# Designing a minibinder for a bacterial phosphohistidine phosphatase

Target, a bacterial phosphohistidine phosphatase: MSSTTKTVLILRHAKSSWDTPSISDKDRPLNSRGQRDAPKVGQLLIEEQLVPDLILTSSAKRARQTANLVVGSSQYAHGITEVSQFYLAQPLAYMSYLSDLPDHYSRVMVIGHNPGLELLIDELTGCHETMPTAALAQVCLPIDNWPEILSLNNKNRGQLIRLWRPKETFIQ

Starting binder: SYDEQRRRLKKAARDGDRAGLEEILAEVRQELRELEAQGDDELDEEMDDLREFILQIQVQLRQQ

Predicted starting complex, target first:
């Protein structure tokens, strides 16, 4: 099978707590629901044979916690990379970082925030989707090399293969 | 609408349009206040979306 395509897995951090107003936004943790949902994403990755070869997460605590829980349930065997540029970022921050990746990475997960992730799906695929917390999107890019992500156009656009939303996917 | 506001945010951020960002921020803040006034627990996910939207706009404004 040719590996002439790249996969971007786009994960919105799991549900976070708003209970402590004195904590900065960057330090807001997952709530109990988020702690339950994030491991289910890791299990989903195994079931779908989509365990990534690289996980990149926003530096926000809620994203880092999501990443750690996904790793713990997914058999992902590498370190997690924190990317401070992903914190509440626009699509270009994700795309610029991905454009610099070594080409041997084939399936890369980014963990971030809305509305930037919803806009990223739109930018890569033209699809206008909503992503609740812990939603996972599988995007296939018709590129051989990561710098090509910055040159996608209407005739060479990525494809949204699947979007898993927790309420539709996860059983209690 | 949230979809229209997302598209406007993307354009305003790309163009460095501070006035556009401030207009969207005011709209989203008003929508959040209206949802909070309803006091409906089933709107929790929608309120979270608006809260993160506000935060992202604020980050963009600080970068101007």
């Amino acid at each position: 099978m040719s590996s002439t395509t790249k996969t971007v897995l786009i994960l919105r951090h799991a549900k976070s707590s708003w209970d402590t107003p004195s904590i900065s936004d960057k330090d807001r943790p997952l709530n109990s629901r988020g702690q339950r949902d994030a491991p289910k994403v890791g299990q989903l990755l195994i079931e779908e044979q989509l365990v990534p070869d690289l996980i990149l997460t926003s530096s926000a605590k809620r994203a880092r916690q999501t990443a750690n829980l996904v790793v713990g349930s997914s058999q992902y065997a590498h370190g997690i990379t924190e990317v401070s540029q992903f914190y509440l970022a626009q699509p270009l921050a994700y795309m610029s970082y991905l454009s610099d990746l070594p080409d041997h990475y084939s399936r890369v997960m980014v963990i971030g925030h809305n509305p930037g992730l919803e806009l990223l799906i739109d930018e890569l695929t033209g699809c206008h989707e909503t992503m609740p917390t812990a939603a996972l999107a599988q995007v296939c890019l018709p590129i051989d090399n990561w710098p090509e992500i910055l040159s996608l156009n209407n005739k060479n656009r990525g494809q949204l293969i699947r979007l898993w939303r927790p309420k539709e996917t996860f059983i209690q | 609408s949230y979809d229209e506001q997302r598209r406007r945010l993307k354009k305003a951020a790309r163009d460095g349009d501070r006035a556009g960002l401030e207009e969207i921020l005011a709209e989203v803040r008003q929508e959040l206040r209206e949802l909070e006034a309803q006091g409906d627990d089933e709107l929790d996910e929608e309120m979270d979306d608006l809260r993160e939207f506000i935060l992202q706009i604020q980050v963009q404004l600080r970068q101007q």

All structures and binding changes here are computer predictions, not laboratory measurements.

## Contacts with target Glu118 and Leu88

How does Tyr2→Phe/Phe53→Met/Leu55→Phe compare with the reference, the best design so far (here the starting binder)?

Result: The mutant is far less likely to bind, by the model. In binder helix 1, Phe2 lacks the hydroxyl that hydrogen-bonded to target Glu118. In helix 3, Met53 loses the packing against target Pro115, while Phe55 still meets target Asp25 and Leu88. The replacements come together, so none can be blamed alone.

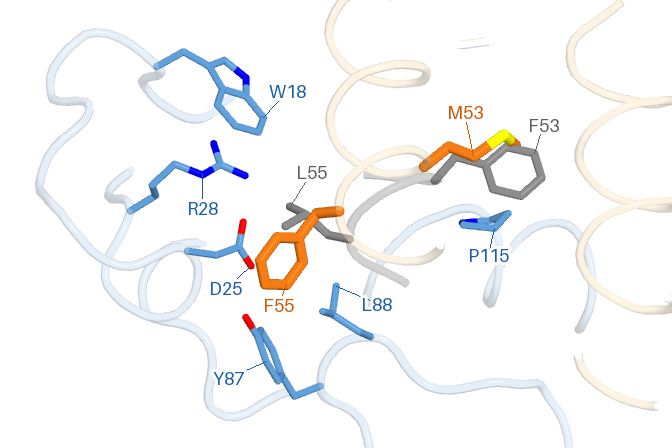
Leu55→Phe and Phe53→Met near target Asp25, Leu88 and Pro115, with old side chains gray, new ones orange and target residues blue. Only one of the repeated predictions is pictured each time, with dashes for its possible hydrogen bonds; the discussion ignores those that don't recur across predictions.

What follows from Arg51→Trp/Glu52→Asn/Gln56→Val, all in helix 3?

Result: Predicted binding is greatly reduced. Binder Glu52 formed salt bridges with target Arg12 and Arg62 and a hydrogen bond with His13; the shorter, neutral Asn only grazes this basic pocket. Val56 keeps target Leu88 but loses Pro115 and the hydrogen bond to the Gly116 backbone. Trp51 lies against target Trp18, as Arg did.

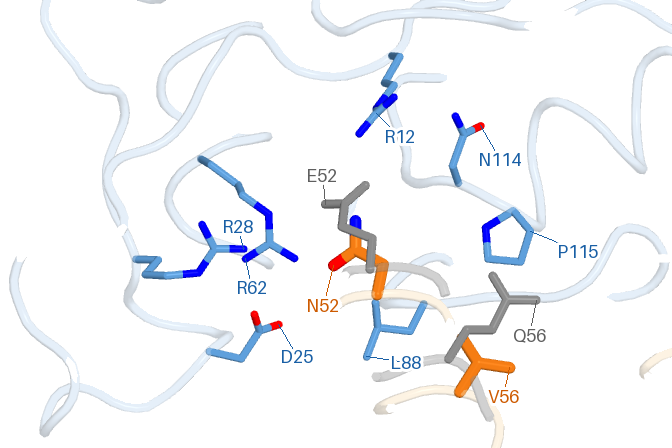
Glu52→Asn and Gln56→Val near target Arg12, Arg62, Leu88 and Pro115.

How does Tyr2→Asp/Gln56→Ile fare?

Result: A much weaker binder is expected. Asp2 abandons target Glu118, whose negative charge it shares. Ile56 still packs against target Leu88 and Pro115, but its side chain cannot hydrogen-bond to Gly116.

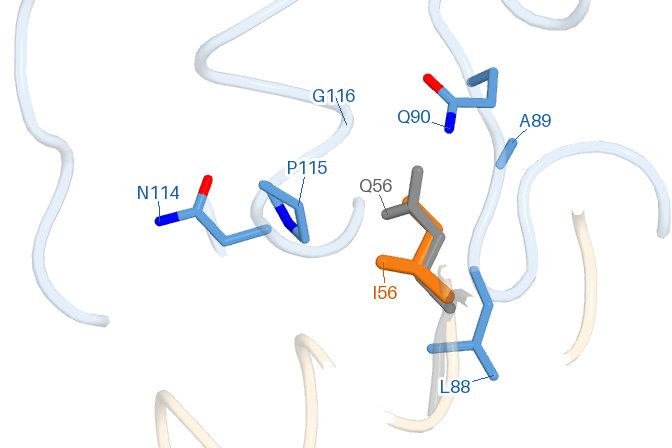
Gln56→Ile beside target Leu88, Pro115 and Gly116.

## Around target Trp18 and Leu119

What happens with Lys10→Thr/Ala13→Leu in helix 1 and Asp48→Phe in helix 3?

Result: These replacements are predicted to weaken binding greatly. Thr10 retains target Leu119 but loses the salt bridge to Glu123, and Leu13 merely brushes target Gln90, where Ala packed. Phe48 rests against target Lys15, Ser16, Trp18 and Thr133, giving up a salt bridge to Lys15 and a hydrogen bond to Trp18. The added packing may be a poor substitute for those polar bonds.

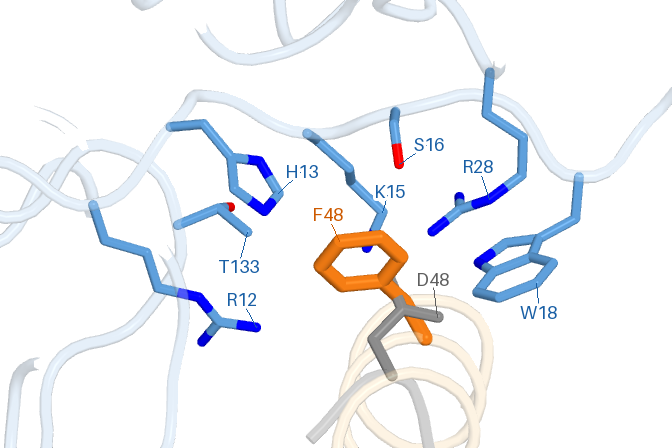
Asp48→Phe among target Lys15, Ser16, Trp18 and Thr133.

What about Lys10→Trp/Asp48→Tyr/Phe53→Met?

Result: Predicted binding falls sharply. Tyr48 hydrogen-bonds to target Ser16, but the salt bridge to Lys15 is gone. Trp10 touches target Leu119 without pairing with Glu123, Met53 finds no steady partner, and binder Tyr2 leaves target Glu118. Both aromatics tried at position 48 remove a negative charge beside a lysine, a plausible shared cost.

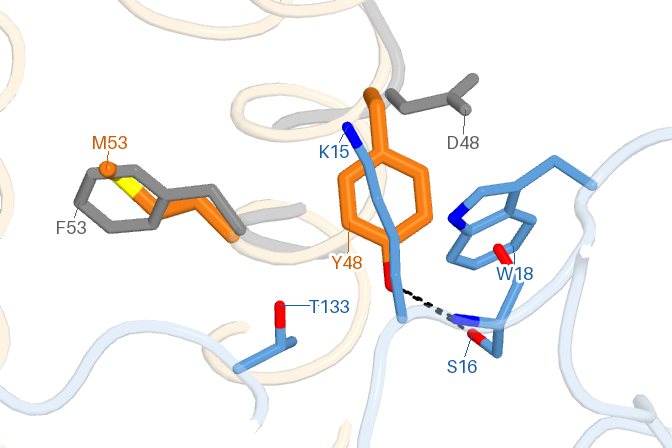
Asp48→Tyr and Phe53→Met, with target Lys15, Ser16, Trp18 and Thr133 drawn and the old binder laid onto the new pose.

What is the effect of Lys10→Gln/Leu55→Gly/Gln60→Ala?

Result: Predicted binding is essentially unchanged, and the reference stays. Gln10 keeps target Leu119 and exchanges the Glu123 salt bridge for a hydrogen bond. Gly55 surrenders most of leucine's packing, while position 60 in helix 3 only skims target Gln90 either way. Binder Glu52 gains contact with target His113. Either Leu55 contributes little or other changes offset its loss.

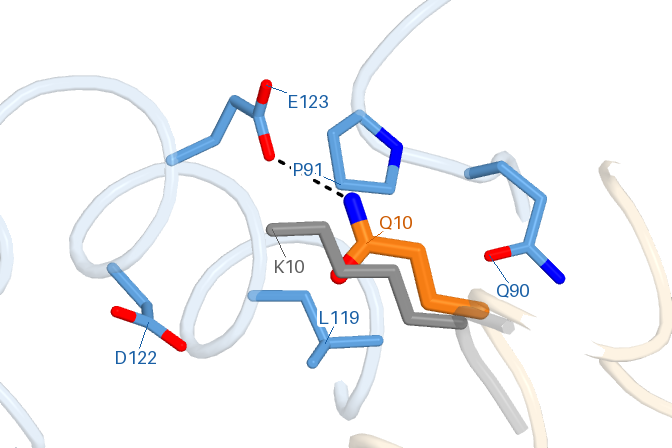
Lys10→Gln near target Leu119 and Glu123.

## The basic pocket and the Glu118 patch

Where does Glu52→Gln/Leu55→Ile leave the design?

Result: By the model, it is much less likely to bind. Gln52 preserves glutamate's length and its hydrogen bond to target His13, but forms no salt bridges with Arg12 or Arg62, which suggests that the charge matters. Ile55 shifts from target Leu88 toward Trp18, and binder Tyr2 loses target Glu118.

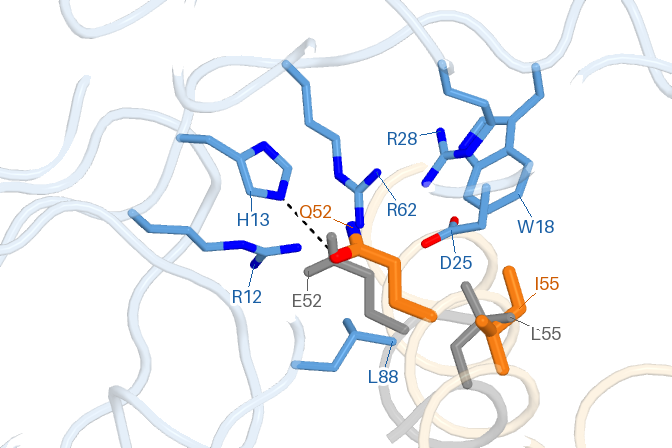
Glu52→Gln and Leu55→Ile near target Arg12, His13, Trp18 and Arg62.

How does Arg6→Tyr/Arg51→Met compare?

Result: The mutant is expected to be a far weaker binder. From helix 1, Arg6 made a salt bridge with target Glu118 and a hydrogen bond to the Glu129 backbone. Tyr6 loses both and hydrogen-bonds to target Gln90 instead. Met51 still lies against target Trp18, so position 6 is the likelier cause.

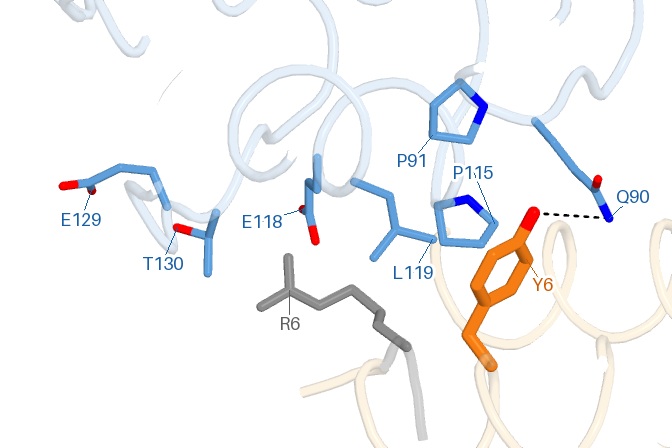
Arg6→Tyr near target Gln90, Pro115, Glu118 and Glu129.

What does Tyr2→Leu/Arg6→Lys/Asp49→Ala do?

Result: Predicted binding drops steeply. The binder cannot be placed reliably, so there are no new contacts to interpret. The replacements alter both binder partners of target Glu118 and remove the helix 3 salt bridge from Asp49 to target Arg12.

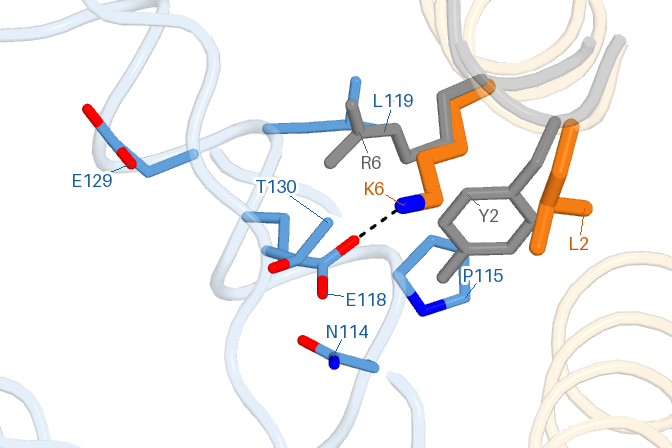
Arg6→Lys and Tyr2→Leu, with target Pro115, Glu118 and Glu129 drawn.

What comes of Glu45→Ile/Glu52→Lys in helix 3?

Result: The pair is predicted to weaken binding severely, and the binder's position becomes uncertain. Ile45 cannot make glutamate's salt bridges to target Lys15 and Arg33. In the old arrangement, Lys52 would face target Arg12 and Arg62, where repulsion is likely.

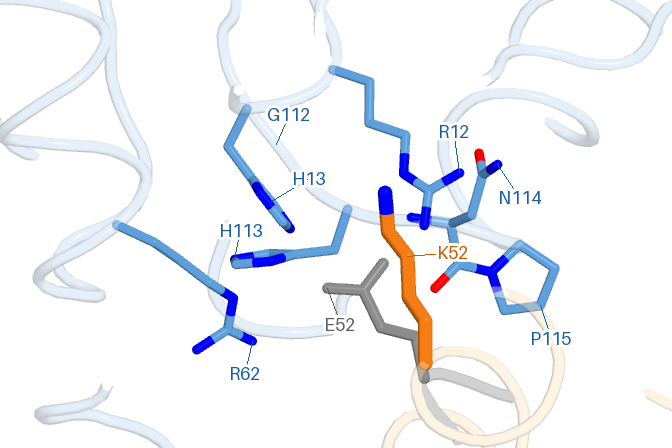
Glu52→Lys near target Arg12, His13 and Arg62, with the mutant laid onto the earlier design's pose.

And Glu45→Met/Glu52→Arg/Gln60→Tyr?

Result: Binding is far less likely, by the model, again without a dependable arrangement. Binder Gln60 had little contact to lose. As before, position 45 loses its charge and position 52 has its charge reversed, probably a poor match for this basic surface.

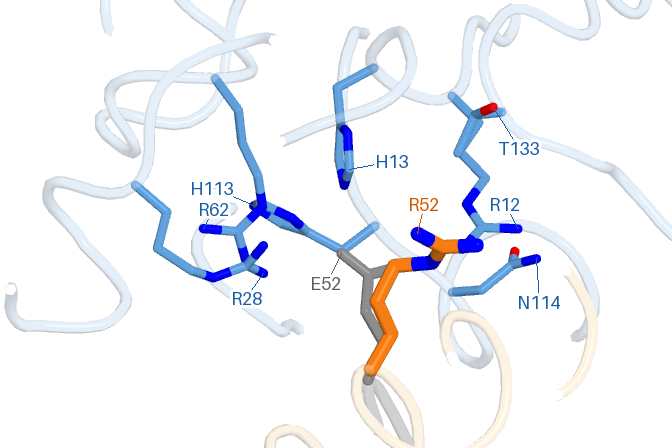
Glu52→Arg near target Arg12, Arg28 and Arg62, with the mutant laid onto the earlier design's pose.

## Helix 3, from target Arg12 to Pro115

How does Asp41→Pro/Asp49→Ser/Gln56→Met fare?

Result: Predicted binding is improved, and this mutant becomes the reference. Position 41, in the loop before helix 3, has no steady target contact before or after. Ser49 trades the salt bridge to target Arg12 for hydrogen bonds to Arg12 and Asn114, while binder Glu45 now pairs with that arginine and Glu52 hydrogen-bonds to target His113. Met56 packs against target Gln90 and Pro115, so the old Gly116 hydrogen bond appears dispensable. The credit cannot be divided among the replacements.

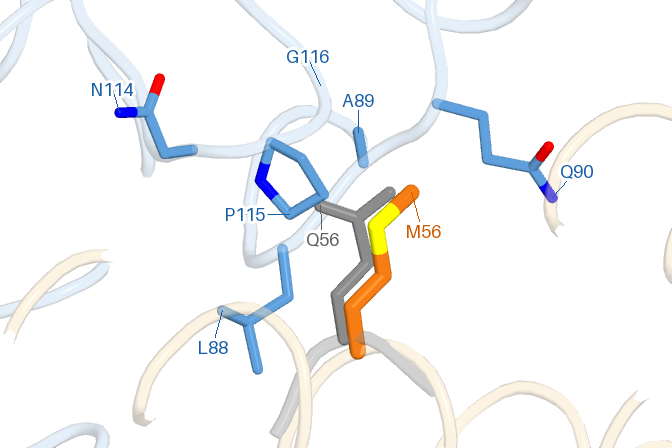
Gln56→Met near target Leu88, Gln90 and Pro115.

What happens when Phe53→Met/Met56→Ala is made on this reference?

Result: The mutant is expected to be a stronger binder and takes over as the reference. Met53 packs against target Pro115, as Phe did. Ala56 only brushes target Leu88 and Pro115, and binder Ala13 regains target Gln90. Less bulk may let the helices settle closer, though the contacts do not establish this. Met53 also appeared in two mutants with much lower predicted binding, so context seems to matter.

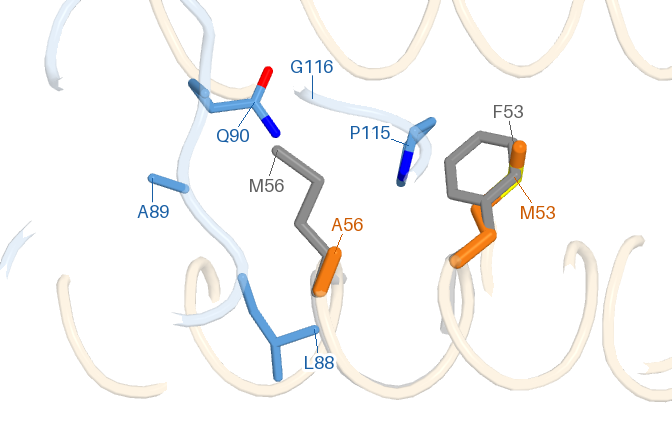
Met56→Ala and Phe53→Met near target Leu88, Gln90 and Pro115.

What is the effect of Arg51→Lys/Glu52→Pro?

Result: A large loss of binding is predicted. Lys51 keeps target Trp18. Binder Glu52 had engaged target Arg12, Arg62, His13, His113 and the Asn114 backbone, whereas Pro52 only packs against Asn114. Proline may also distort helix 3.

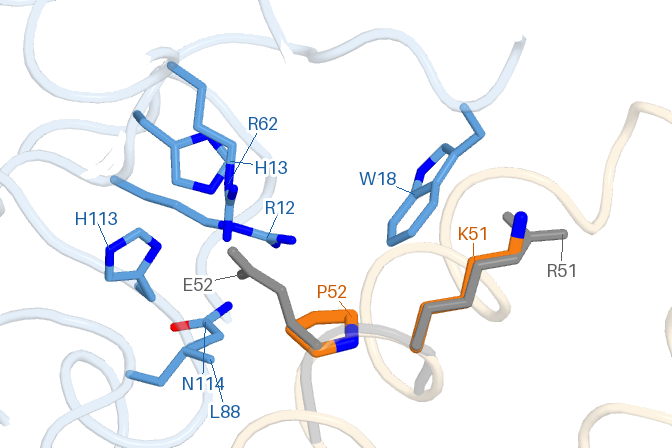
Glu52→Pro and Arg51→Lys near target Arg12, Trp18, Arg62 and Asn114.

## Helix 1 and the rim of the pocket

How does Arg6→Trp/Ala13→Leu/Leu55→Met compare?

Result: It is much less likely to bind, by the model. Leu13 and Met55 keep their predecessors' partners. Trp6 spreads over target Glu118, Leu119, Asp122 and His128 but loses arginine's salt bridge and backbone hydrogen bond, the likeliest cost. Binder Lys10 switches from target Glu123 to Asp122.

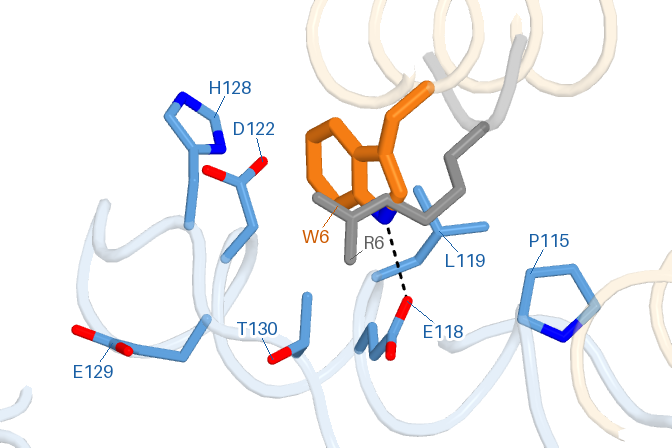
Arg6→Trp among target Glu118, Leu119, Asp122 and His128.

What follows from Leu9→Phe/Lys10→Trp/Ser49→Asp?

Result: Predicted binding is reduced. In helix 1, Phe9 keeps target Pro115 and adds Gln90; Trp10 adds target Gln90 and Pro91 but holds Glu123 by a hydrogen bond instead of a salt bridge. Asp49 recovers its salt bridge to target Arg12, yet sits near the like-charged Glu118, and binder Asp48 loses that arginine. Neutral serine may suit these mixed charges better.

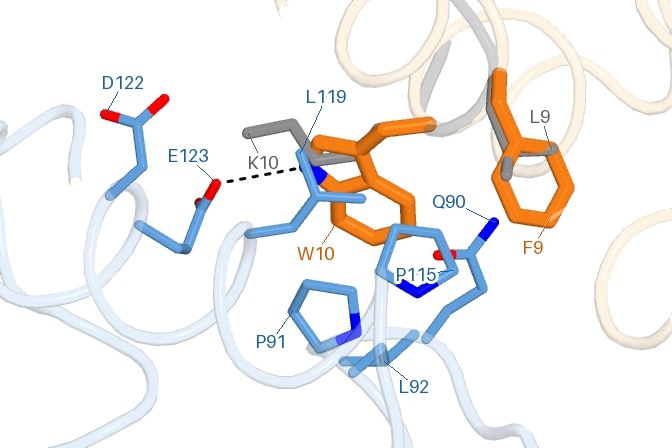
Lys10→Trp and Leu9→Phe near target Gln90, Pro91, Pro115 and Glu123.

What does Arg6→Val/Glu42→Trp/Ser49→Leu do?

Result: The replacements are predicted to weaken binding greatly. The short Val6 retains only target Leu119, and Leu49 cannot make serine's hydrogen bond to target Arg12. In the binder's loop, Glu42 scarcely reached target Lys167, and Trp42 finds no lasting contact.

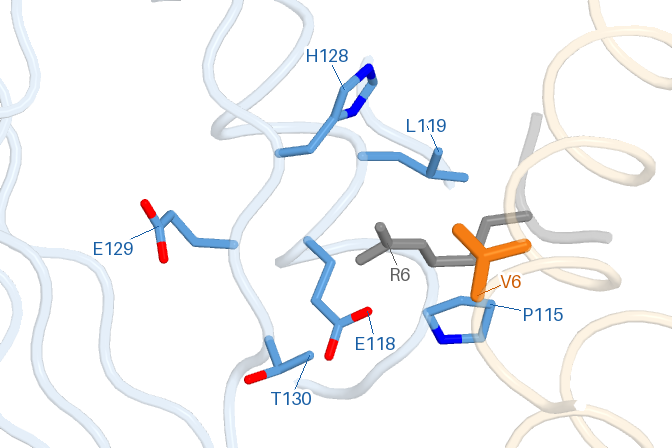
Arg6→Val near target Glu118, Leu119 and Glu129.

How does Tyr2→Ser/Arg51→Tyr fare?

Result: A much weaker binder is expected. Ser2 has a hydroxyl but seems too short to reach target Glu118, and binder Arg6 loses its hydrogen bond to the target's Glu129 backbone. Tyr51 preserves the contact with target Trp18, which points toward position 2 as the cause.

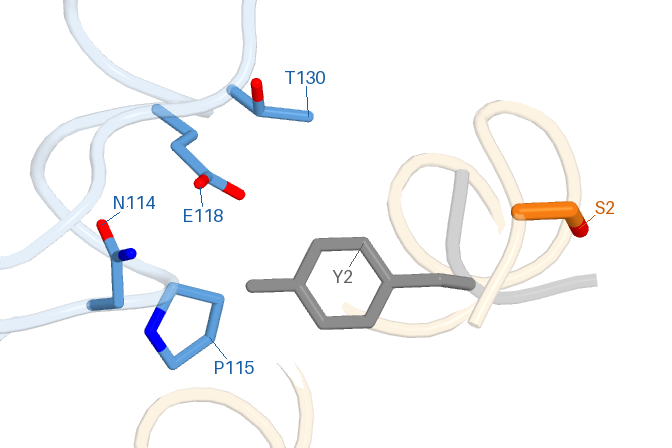
Tyr2→Ser near target Pro115 and Glu118.

## What this target wants from a binder

The best design carries Asp41→Pro/Asp49→Ser/Phe53→Met/Gln56→Ala. It has a confidently modelled interface and is far more likely to bind than the starting design, by the model.

Final binder: SYDEQRRRLKKAARDGDRAGLEEILAEVRQELRELEAQGDPELDEEMDSLREMILAIQVQLRQQ

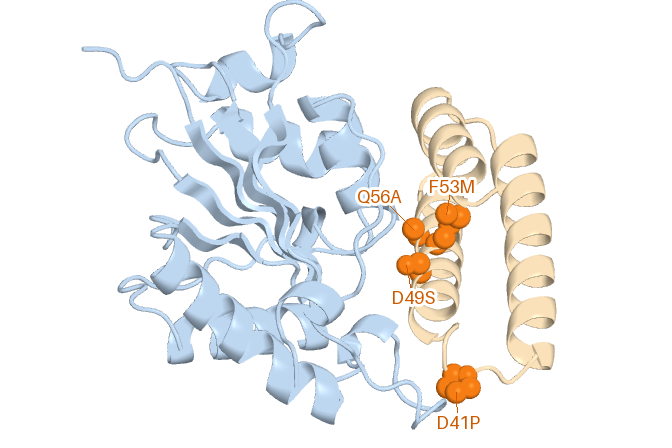
The whole final complex, with the target pale blue, the binder pale orange and side chains that differ from the start as orange spheres.

Every mutant combines replacements, so preferences at single positions are inferences. On helix 3, the predictions favor Glu52 in the pocket formed by target Arg12, His13, Arg62 and His113. They also favor Asp48 beside target Lys15 and Trp18, Glu45 near target Thr133, and a small, neutral hydrogen-bonding residue, Ser49, by target Arg12. Near target Pro115, they favor Met53 together with a small Ala56. Binder Arg51, Leu55 and Val59 supply packing against target Trp18 or Leu88, although Leu55 may be dispensable.

On helix 1, the predictions favor Tyr2 and Arg6 holding target Glu118, Leu9 against target Pro115, and Ala13 against target Gln90. Position 10 appears to suit a long polar side chain, Lys or Gln, spanning target Leu119 and Glu123.

The predictions argue against neutralizing or reversing the charge of binder Glu52, replacing Tyr2 or Arg6, and putting aromatics at position 48. On this target, extra bulk seems a poor exchange for well-placed salt bridges and hydrogen bonds.